How could a small protein hold on to a surface that mixed greasy side chains, charged groups and strand backbone? Nonpolar patches called for close packing, while polar groups stripped of water needed new partners. That was the problem posed by a site on a flowering-plant NAD(P)H dehydrogenase (quinone).

The target sequence: MCSQTNHYLFNMSTDWVRWDAAIELTKEEIEGVHVEYIEISALPMLNTDLEVDGTYPPEVEEFRRKVLEADSCLFASPDYNYSITPLLKNALDWGSRPPNVWAGKGAAAVSAVGGGRRAQFHLRQIGVYLDLHFINKPEFYLNAHRPPGKFNTNSGDLVDSETKENLKEMILSLQAFTLRLLGKG

The starting minibinder, 69 residues with a long helix and two strands at the interface: SERARAFAALVRLIIRLLIESARRFRREMRRRAARGDSRSARVRFPLIVAEDDGGRSRILIFTVDPSYR

Backbone model:
Amino acid sequence: MCSQTNHYLFNMSTDWVRWDAAIELTKEEIEGVHVEYIEISALPMLNTDLEVDGTYPPEVEEFRRKVLEADSCLFASPDYNYSITPLLKNALDWGSRPPNVWAGKGAAAVSAVGGGRRAQFHLRQIGVYLDLHFINKPEFYLNAHRPPGKFNTNSGDLVDSETKENLKEMILSLQAFTLRLLGKG
Amino acid sequence: SERARAFAALVRLIIRLLIESARRFRREMRRRAARGDSRSARVRFPLIVAEDDGGRSRILIFTVDPSYR
């Protein structure tokens, strides 16, 4: 199982290069911070007929266990037809199956491409049903399709100072909110 | 593609910001524990990443260990 996934991580595809670069970044400078990757594209499409003897498919059970262990979530989704991506919705739905593994967690949302305002609106509404506790502010939107100045043309890094500061404020807000949710009140 | 590169840049920046804030976050976790205000357990942040070019979607889970250093 794991060995086949590892072989794909060394593929020179654009998607794999992006993920490999992120992994290498975290390995080099992580003191006390551990990063784990979970593939959600491998989850079967939601189908309650796949529940056998009171259990979910093995890959769904593993995903649900990982989510249950998390104290909060940071969701990234572009707009797909004015909503979140199908893969993200499917993962949310599998986690919602009893017992709901999303319940009580802090949450924040970022757009990855295309602004993502509508995707974030839908995600927040889904979160109401899942008992996800989204931070109210700050909001973060990034539209990579809009004209220029946000990315370095050579490195591809995000260089717009306002965007970087807004993202930082959102992350710090989520961290503070997560600690509040874990406290006595 | 330009969209894919922008997405990767966003993820890289998120990772850097989480690492840069980790020391402050650990200090606050320890401070709250000293007050008897909450658990000092590790905090885990899944980052759910949706790939806009039909590629792979993955979740990143960040664990911050308050006992580090």

Every structure, and every verdict on whether a swap helped binding, was computed rather than measured. Each mutant was built from the best design so far, the incumbent, and compared with it.

## Leu10Lys

Following Leu10Lys, the target was predicted to be bound far worse than by the incumbent. Leu10, in the binder's helix, had packed against target Phe140 and Leu167; the mutant had no reliable pose. Burying a charge among those nonpolar groups was probably too costly.

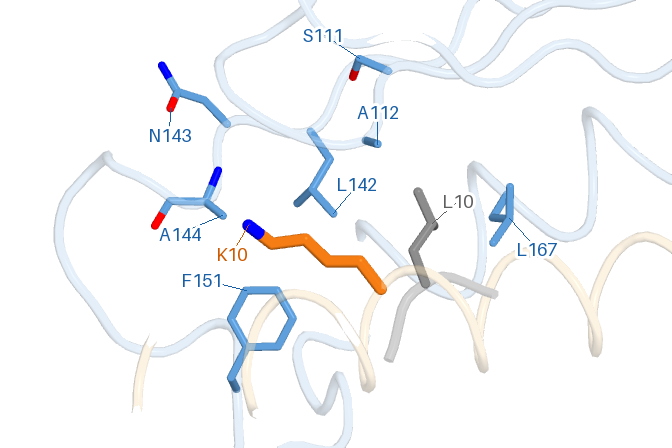
Leu10Lys overlaid on the earlier pose near target Leu142, Phe151 and Leu167, with the old side chain gray, the new one orange and target residues blue. The close-ups each come from a single predicted structure, whose polar contacts are dashed; the description keeps to bonds found in a majority of the models.

## Ala9Ser, Leu17Phe, Arg26Tyr

Together, Ala9Ser, Leu17Phe and Arg26Tyr appeared to compromise modelled binding. Along the binder's helix, Ser9 gave up target Phe151 and hydrogen-bonded to the backbone of Gly156 and Leu158. Phe17 added target Lys164 to leucine's contacts, and Tyr26, like the arginine, hydrogen-bonded to target Glu31. Binder Ile14 lost some packing. The blame could not be divided from this mutant alone.

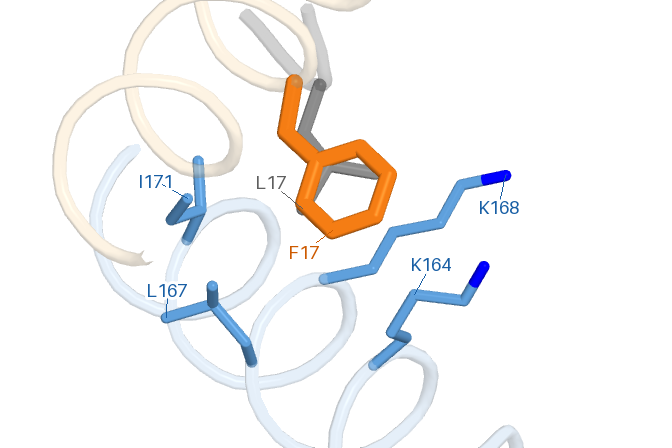
Leu17Phe beside target Lys164, Leu167, Lys168 and Ile171.

## Ala6Glu, Ala8Arg, Ile15Val

The binder carrying Ala6Glu, Ala8Arg and Ile15Val outperformed the incumbent in predicted binding. In the helix, Glu6 kept alanine's contact with target Phe151 and also reached Val113 and Ala144. Position 8 let go of target Arg18, and position 15 of Ala22 and Thr26. Elsewhere, binder Arg3 gained a hydrogen bond to the backbone of target Asp79, and binder Ser57 bonded to Ser41. Glutamate's longer reach may have helped, but no swap was isolated. All three were carried forward.

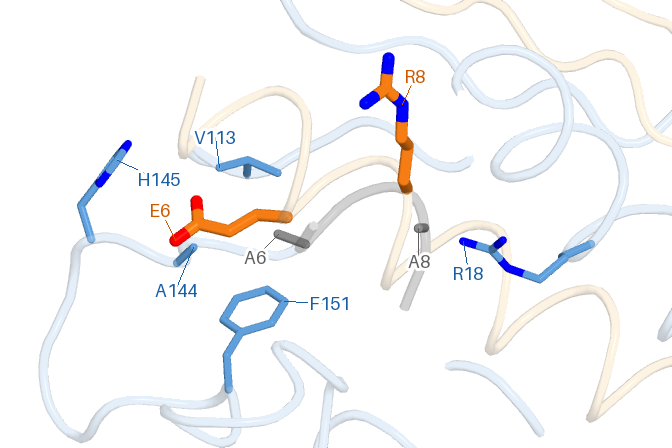
Ala6Glu and Ala8Arg with target Arg18, Val113, Ala144 and Phe151.

## Arg12Glu, Arg39Glu, Glu51Val

The computed effect of Arg12Glu, Arg39Glu and Glu51Val on binding was strongly detrimental. The helix's Arg12 had packed against target Trp19 and formed a salt bridge with Asp157; Glu12 instead set acid beside acid. Loop position 39 remained peripheral, and Val51, in the first strand, picked up target Trp19. Repulsion was a plausible cause, though untested alone.

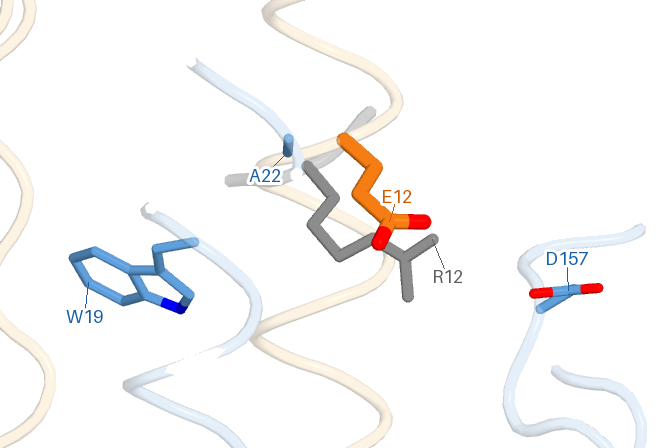
Arg12Glu near target Trp19, Ala22 and Asp157.

## Leu17Phe

With Leu17Phe alone, the target was expected to be bound worse. The ring kept leucine's contacts with target Leu167, Lys168 and Ile171 and again added Lys164, while distant binder Ser57 lost its hydrogen bonds to target Ser41. Perhaps the bulk shifted how the binder sat. This swap could therefore have contributed to the earlier setback alongside Ala9Ser and Arg26Tyr.

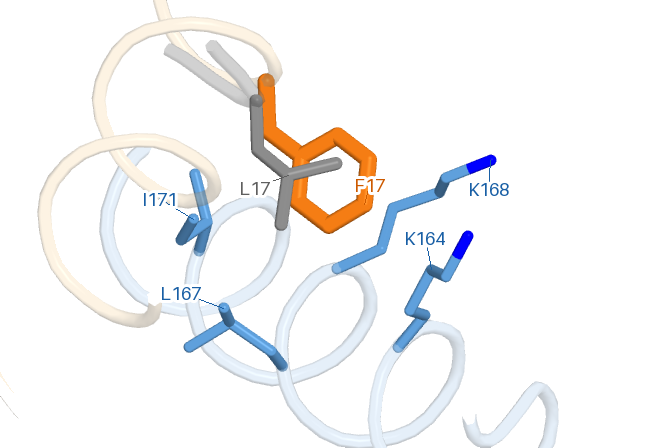
Leu17Phe against target Lys164, Leu167, Lys168 and Ile171.

## Leu60His

In the calculations, Leu60His appeared to compromise binding severely. Leu60, in the binder's second strand, had rested against target Trp19 and Tyr37, and the mutant found no dependable placement. A polar imidazole presumably suited that aromatic patch less than leucine did.

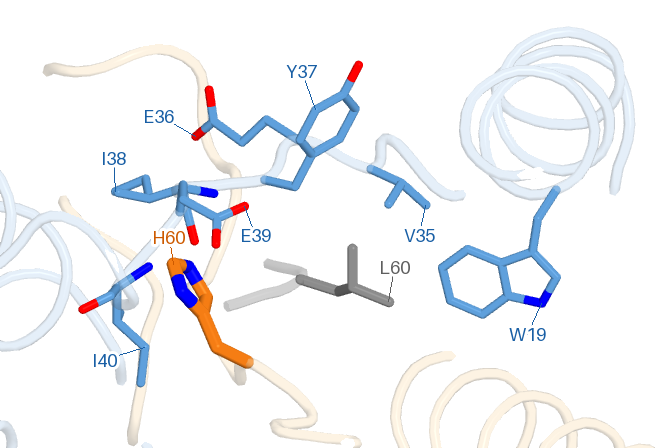
Leu60His overlaid on the earlier pose near target Trp19, Val35 and Tyr37.

## Ile14Ala

The Ile14Ala binder roughly matched the incumbent in predicted binding. Ile14 had packed from the helix against target Leu167; alanine only grazed Leu167 and Ile171. Neighbouring leucines may have supplied enough packing without it. The incumbent kept its isoleucine.

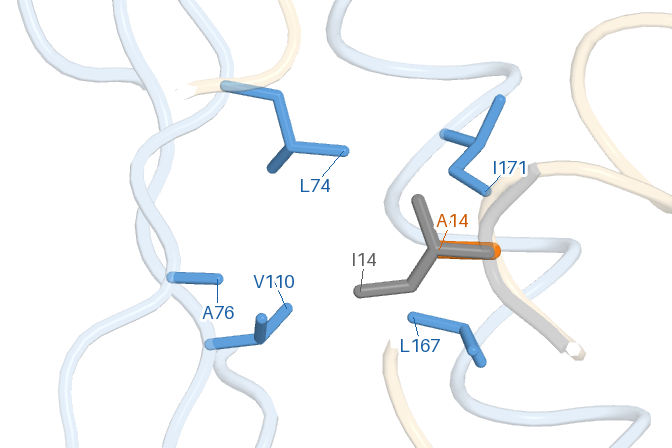
Ile14Ala facing target Val110, Leu167 and Ile171.

## Arg32Lys, Ser57Gln, Tyr68Phe

The modelled effect of Arg32Lys, Ser57Gln and Tyr68Phe was strongly unfavorable. In the helix, Lys32 lost arginine's packing against target Leu179, which binder Glu28 also released. In the second strand, Gln57 exchanged hydrogen bonds to target Ser41 for one to Thr85. Phe68, in the tail, stayed against target Glu31 and Gly32. Similar chemistry did not preserve every contact, but no single culprit emerged.

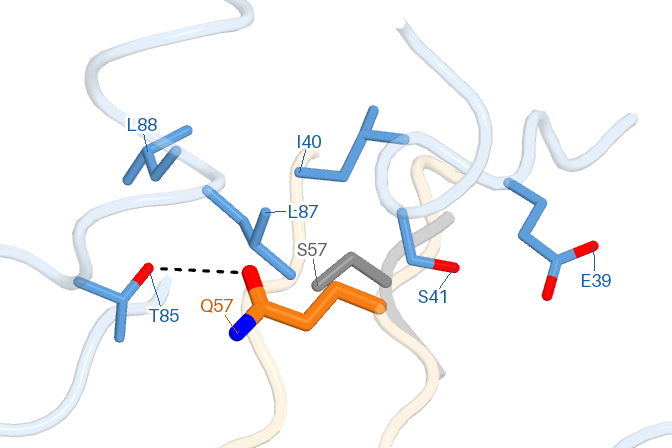
Ser57Gln among target Ile40, Ser41, Thr85 and Leu87.

## Glu28Gly

After Glu28Gly, predicted binding was far weaker. Binder Glu28 had lain against target Leu179, and without it no convincing pose emerged. Glycine removed that side chain and, being so flexible, may also have destabilized the helix.

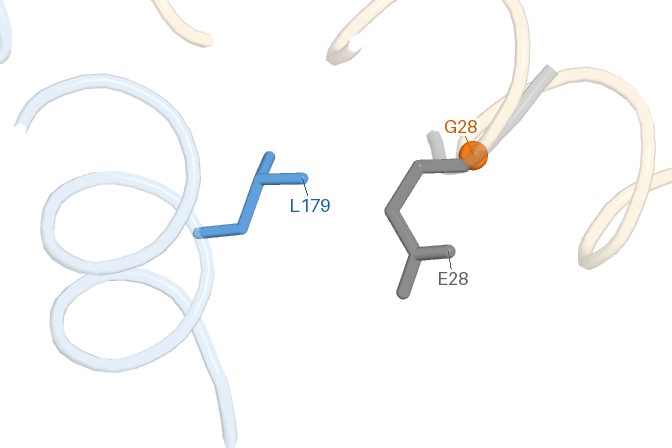
Glu28Gly overlaid on the earlier pose beside target Leu179.

## Ile48Lys

Ile48Lys appeared to undermine computed binding badly. Ile48, in the binder's first strand, had hydrogen-bonded backbone to backbone with target Leu74 and Ala76 while packing against Phe75 and Trp102. The mutant could not be placed reliably. Lysine could in principle have made the same backbone bonds, so charge among the aromatic rings was the likelier trouble.

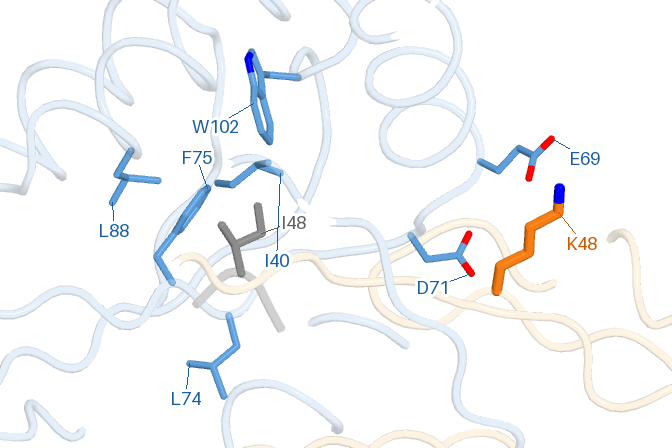
Ile48Lys overlaid on the earlier pose near target Leu74, Phe75 and Trp102.

## Arg26Met, Arg39Asn, Asp52Arg

The binder bearing Arg26Met, Arg39Asn and Asp52Arg fell far below the incumbent in predicted binding, with no trustworthy pose. The helix's Arg26 had donated a hydrogen bond to the backbone of target Glu31, which methionine's side chain could not do. Arg39 had only brushed target Leu182, and Asp52 had no lasting contact. The lost bond was one possible cause; changes to the binder's own fold were another.

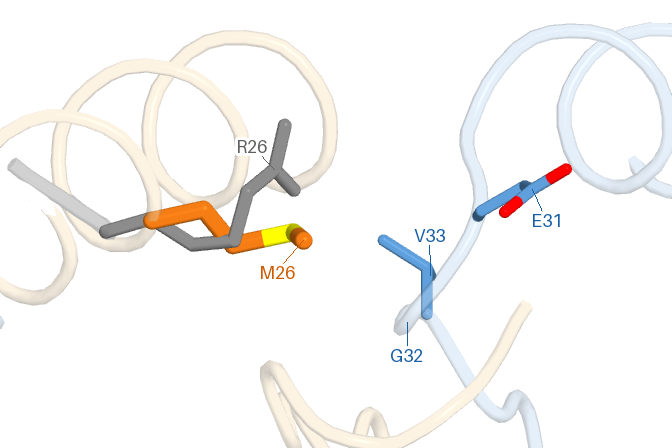
Arg26Met near target Glu31, Gly32 and Val33.

## Asp52Phe

The predicted effect of Asp52Phe was detrimental. The first strand's Asp52 had no persistent partner, and phenylalanine merely skimmed target Tyr80. Binder Arg56 gained a salt bridge to target Glu39, while Ser57 lost a backbone bond to target Ser41. These contacts did not clearly explain the decline, although the ring seemed to find little to bury itself against.

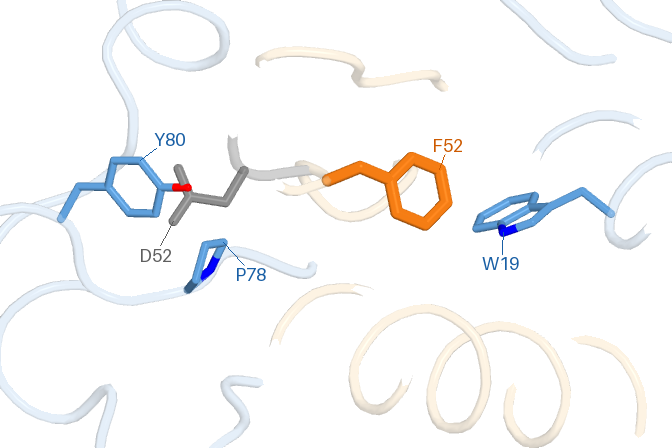
Asp52Phe near target Trp19, Pro78 and Tyr80.

## Phe45Ile

Following Phe45Ile, the target was predicted to be bound better. In the loop before the binder's first strand, Phe45 had lightly touched target Ser72 and Thr178. Isoleucine also came within reach of Leu74, Leu174 and Gln175. The smaller, branched side chain may have fitted more easily between the target's strand and helix, though such faint contacts were thin evidence. This mutant became the incumbent.

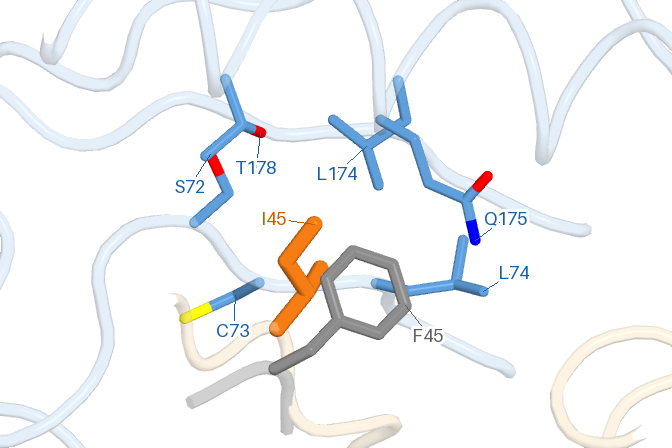
Phe45Ile among target Ser72, Leu74, Leu174, Gln175 and Thr178.

## Leu60Pro

By the calculations, Leu60Pro appeared to weaken binding greatly. Proline kept leucine's contact with target Tyr37 but lost Trp19. Its constrained backbone, lacking an amide hydrogen, probably also disturbed the binder's strand. Together with histidine's result, this suggested a need for a nonpolar, strand-compatible residue.

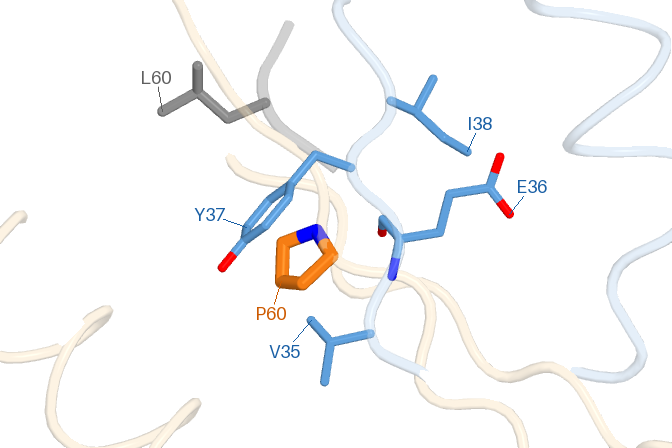
Leu60Pro near target Val35, Tyr37 and Ile38, with the old binder overlaid on the new pose.

## Ser57Gln

The binder with Ser57Gln alone underperformed the incumbent in modelled binding. Gln57 retained serine's packing against target Leu87 and added packing and a backbone hydrogen bond with Ile40, so the contacts did not account for the loss. The drop was milder than with Arg32Lys and Tyr68Phe alongside, hinting that those had also cost something, although the incumbent had since changed.

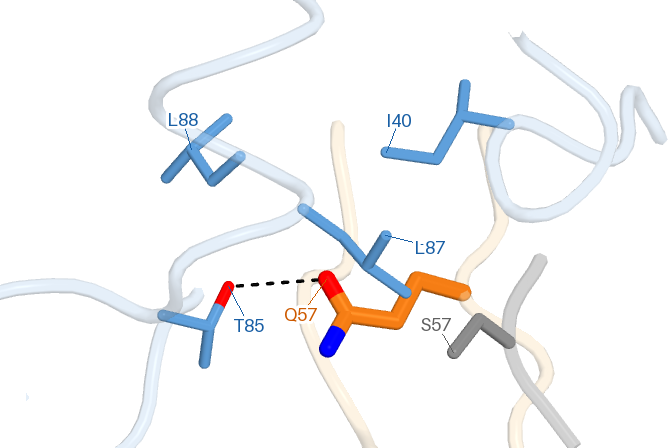
Ser57Gln near target Ile40, Thr85 and Leu87, with the old binder overlaid on the new pose.

## What the target asked of a binder

The best design carried Ala6Glu, Ala8Arg, Ile15Val and Phe45Ile. It was predicted to bind far better than the start, with a confidently modelled interface.

Its sequence: SERAREFRALVRLIVRLLIESARRFRREMRRRAARGDSRSARVRIPLIVAEDDGGRSRILIFTVDPSYR

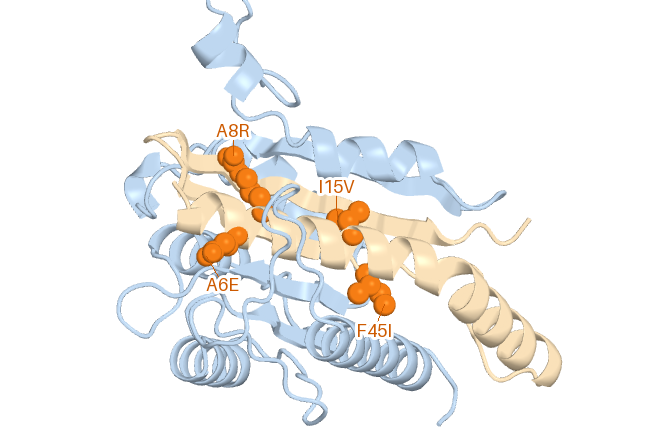
The final complex, with the target pale blue, the binder pale orange and side chains that differ from the start as orange spheres.

The predictions favored a nonpolar helix face, with binder Leu10 against target Phe140 and Leu17 against Leu167 and Ile171; position 14 tolerated a smaller residue. On the strands, they favored Ile48 against target Phe75 and Trp102, backbone-paired with Leu74 and Ala76, and Leu60 against Trp19 and Tyr37. They preferred isoleucine to phenylalanine at binder position 45, serine to glutamine at 57, and glutamate to glycine at 28, beside target Leu179.

With less certainty, since those swaps came in groups, they supported binder Glu6 near target Val113 and Phe151, Arg12 opposite Asp157, Arg26 at the Glu31 backbone and Arg32 against Leu179.

They argued against charged or polar groups in the nonpolar contacts, glycine or proline where the helix or strand needed its shape, and aromatic bulk at binder positions 17 and 52. Extra contacts alone were no guarantee of better predicted binding.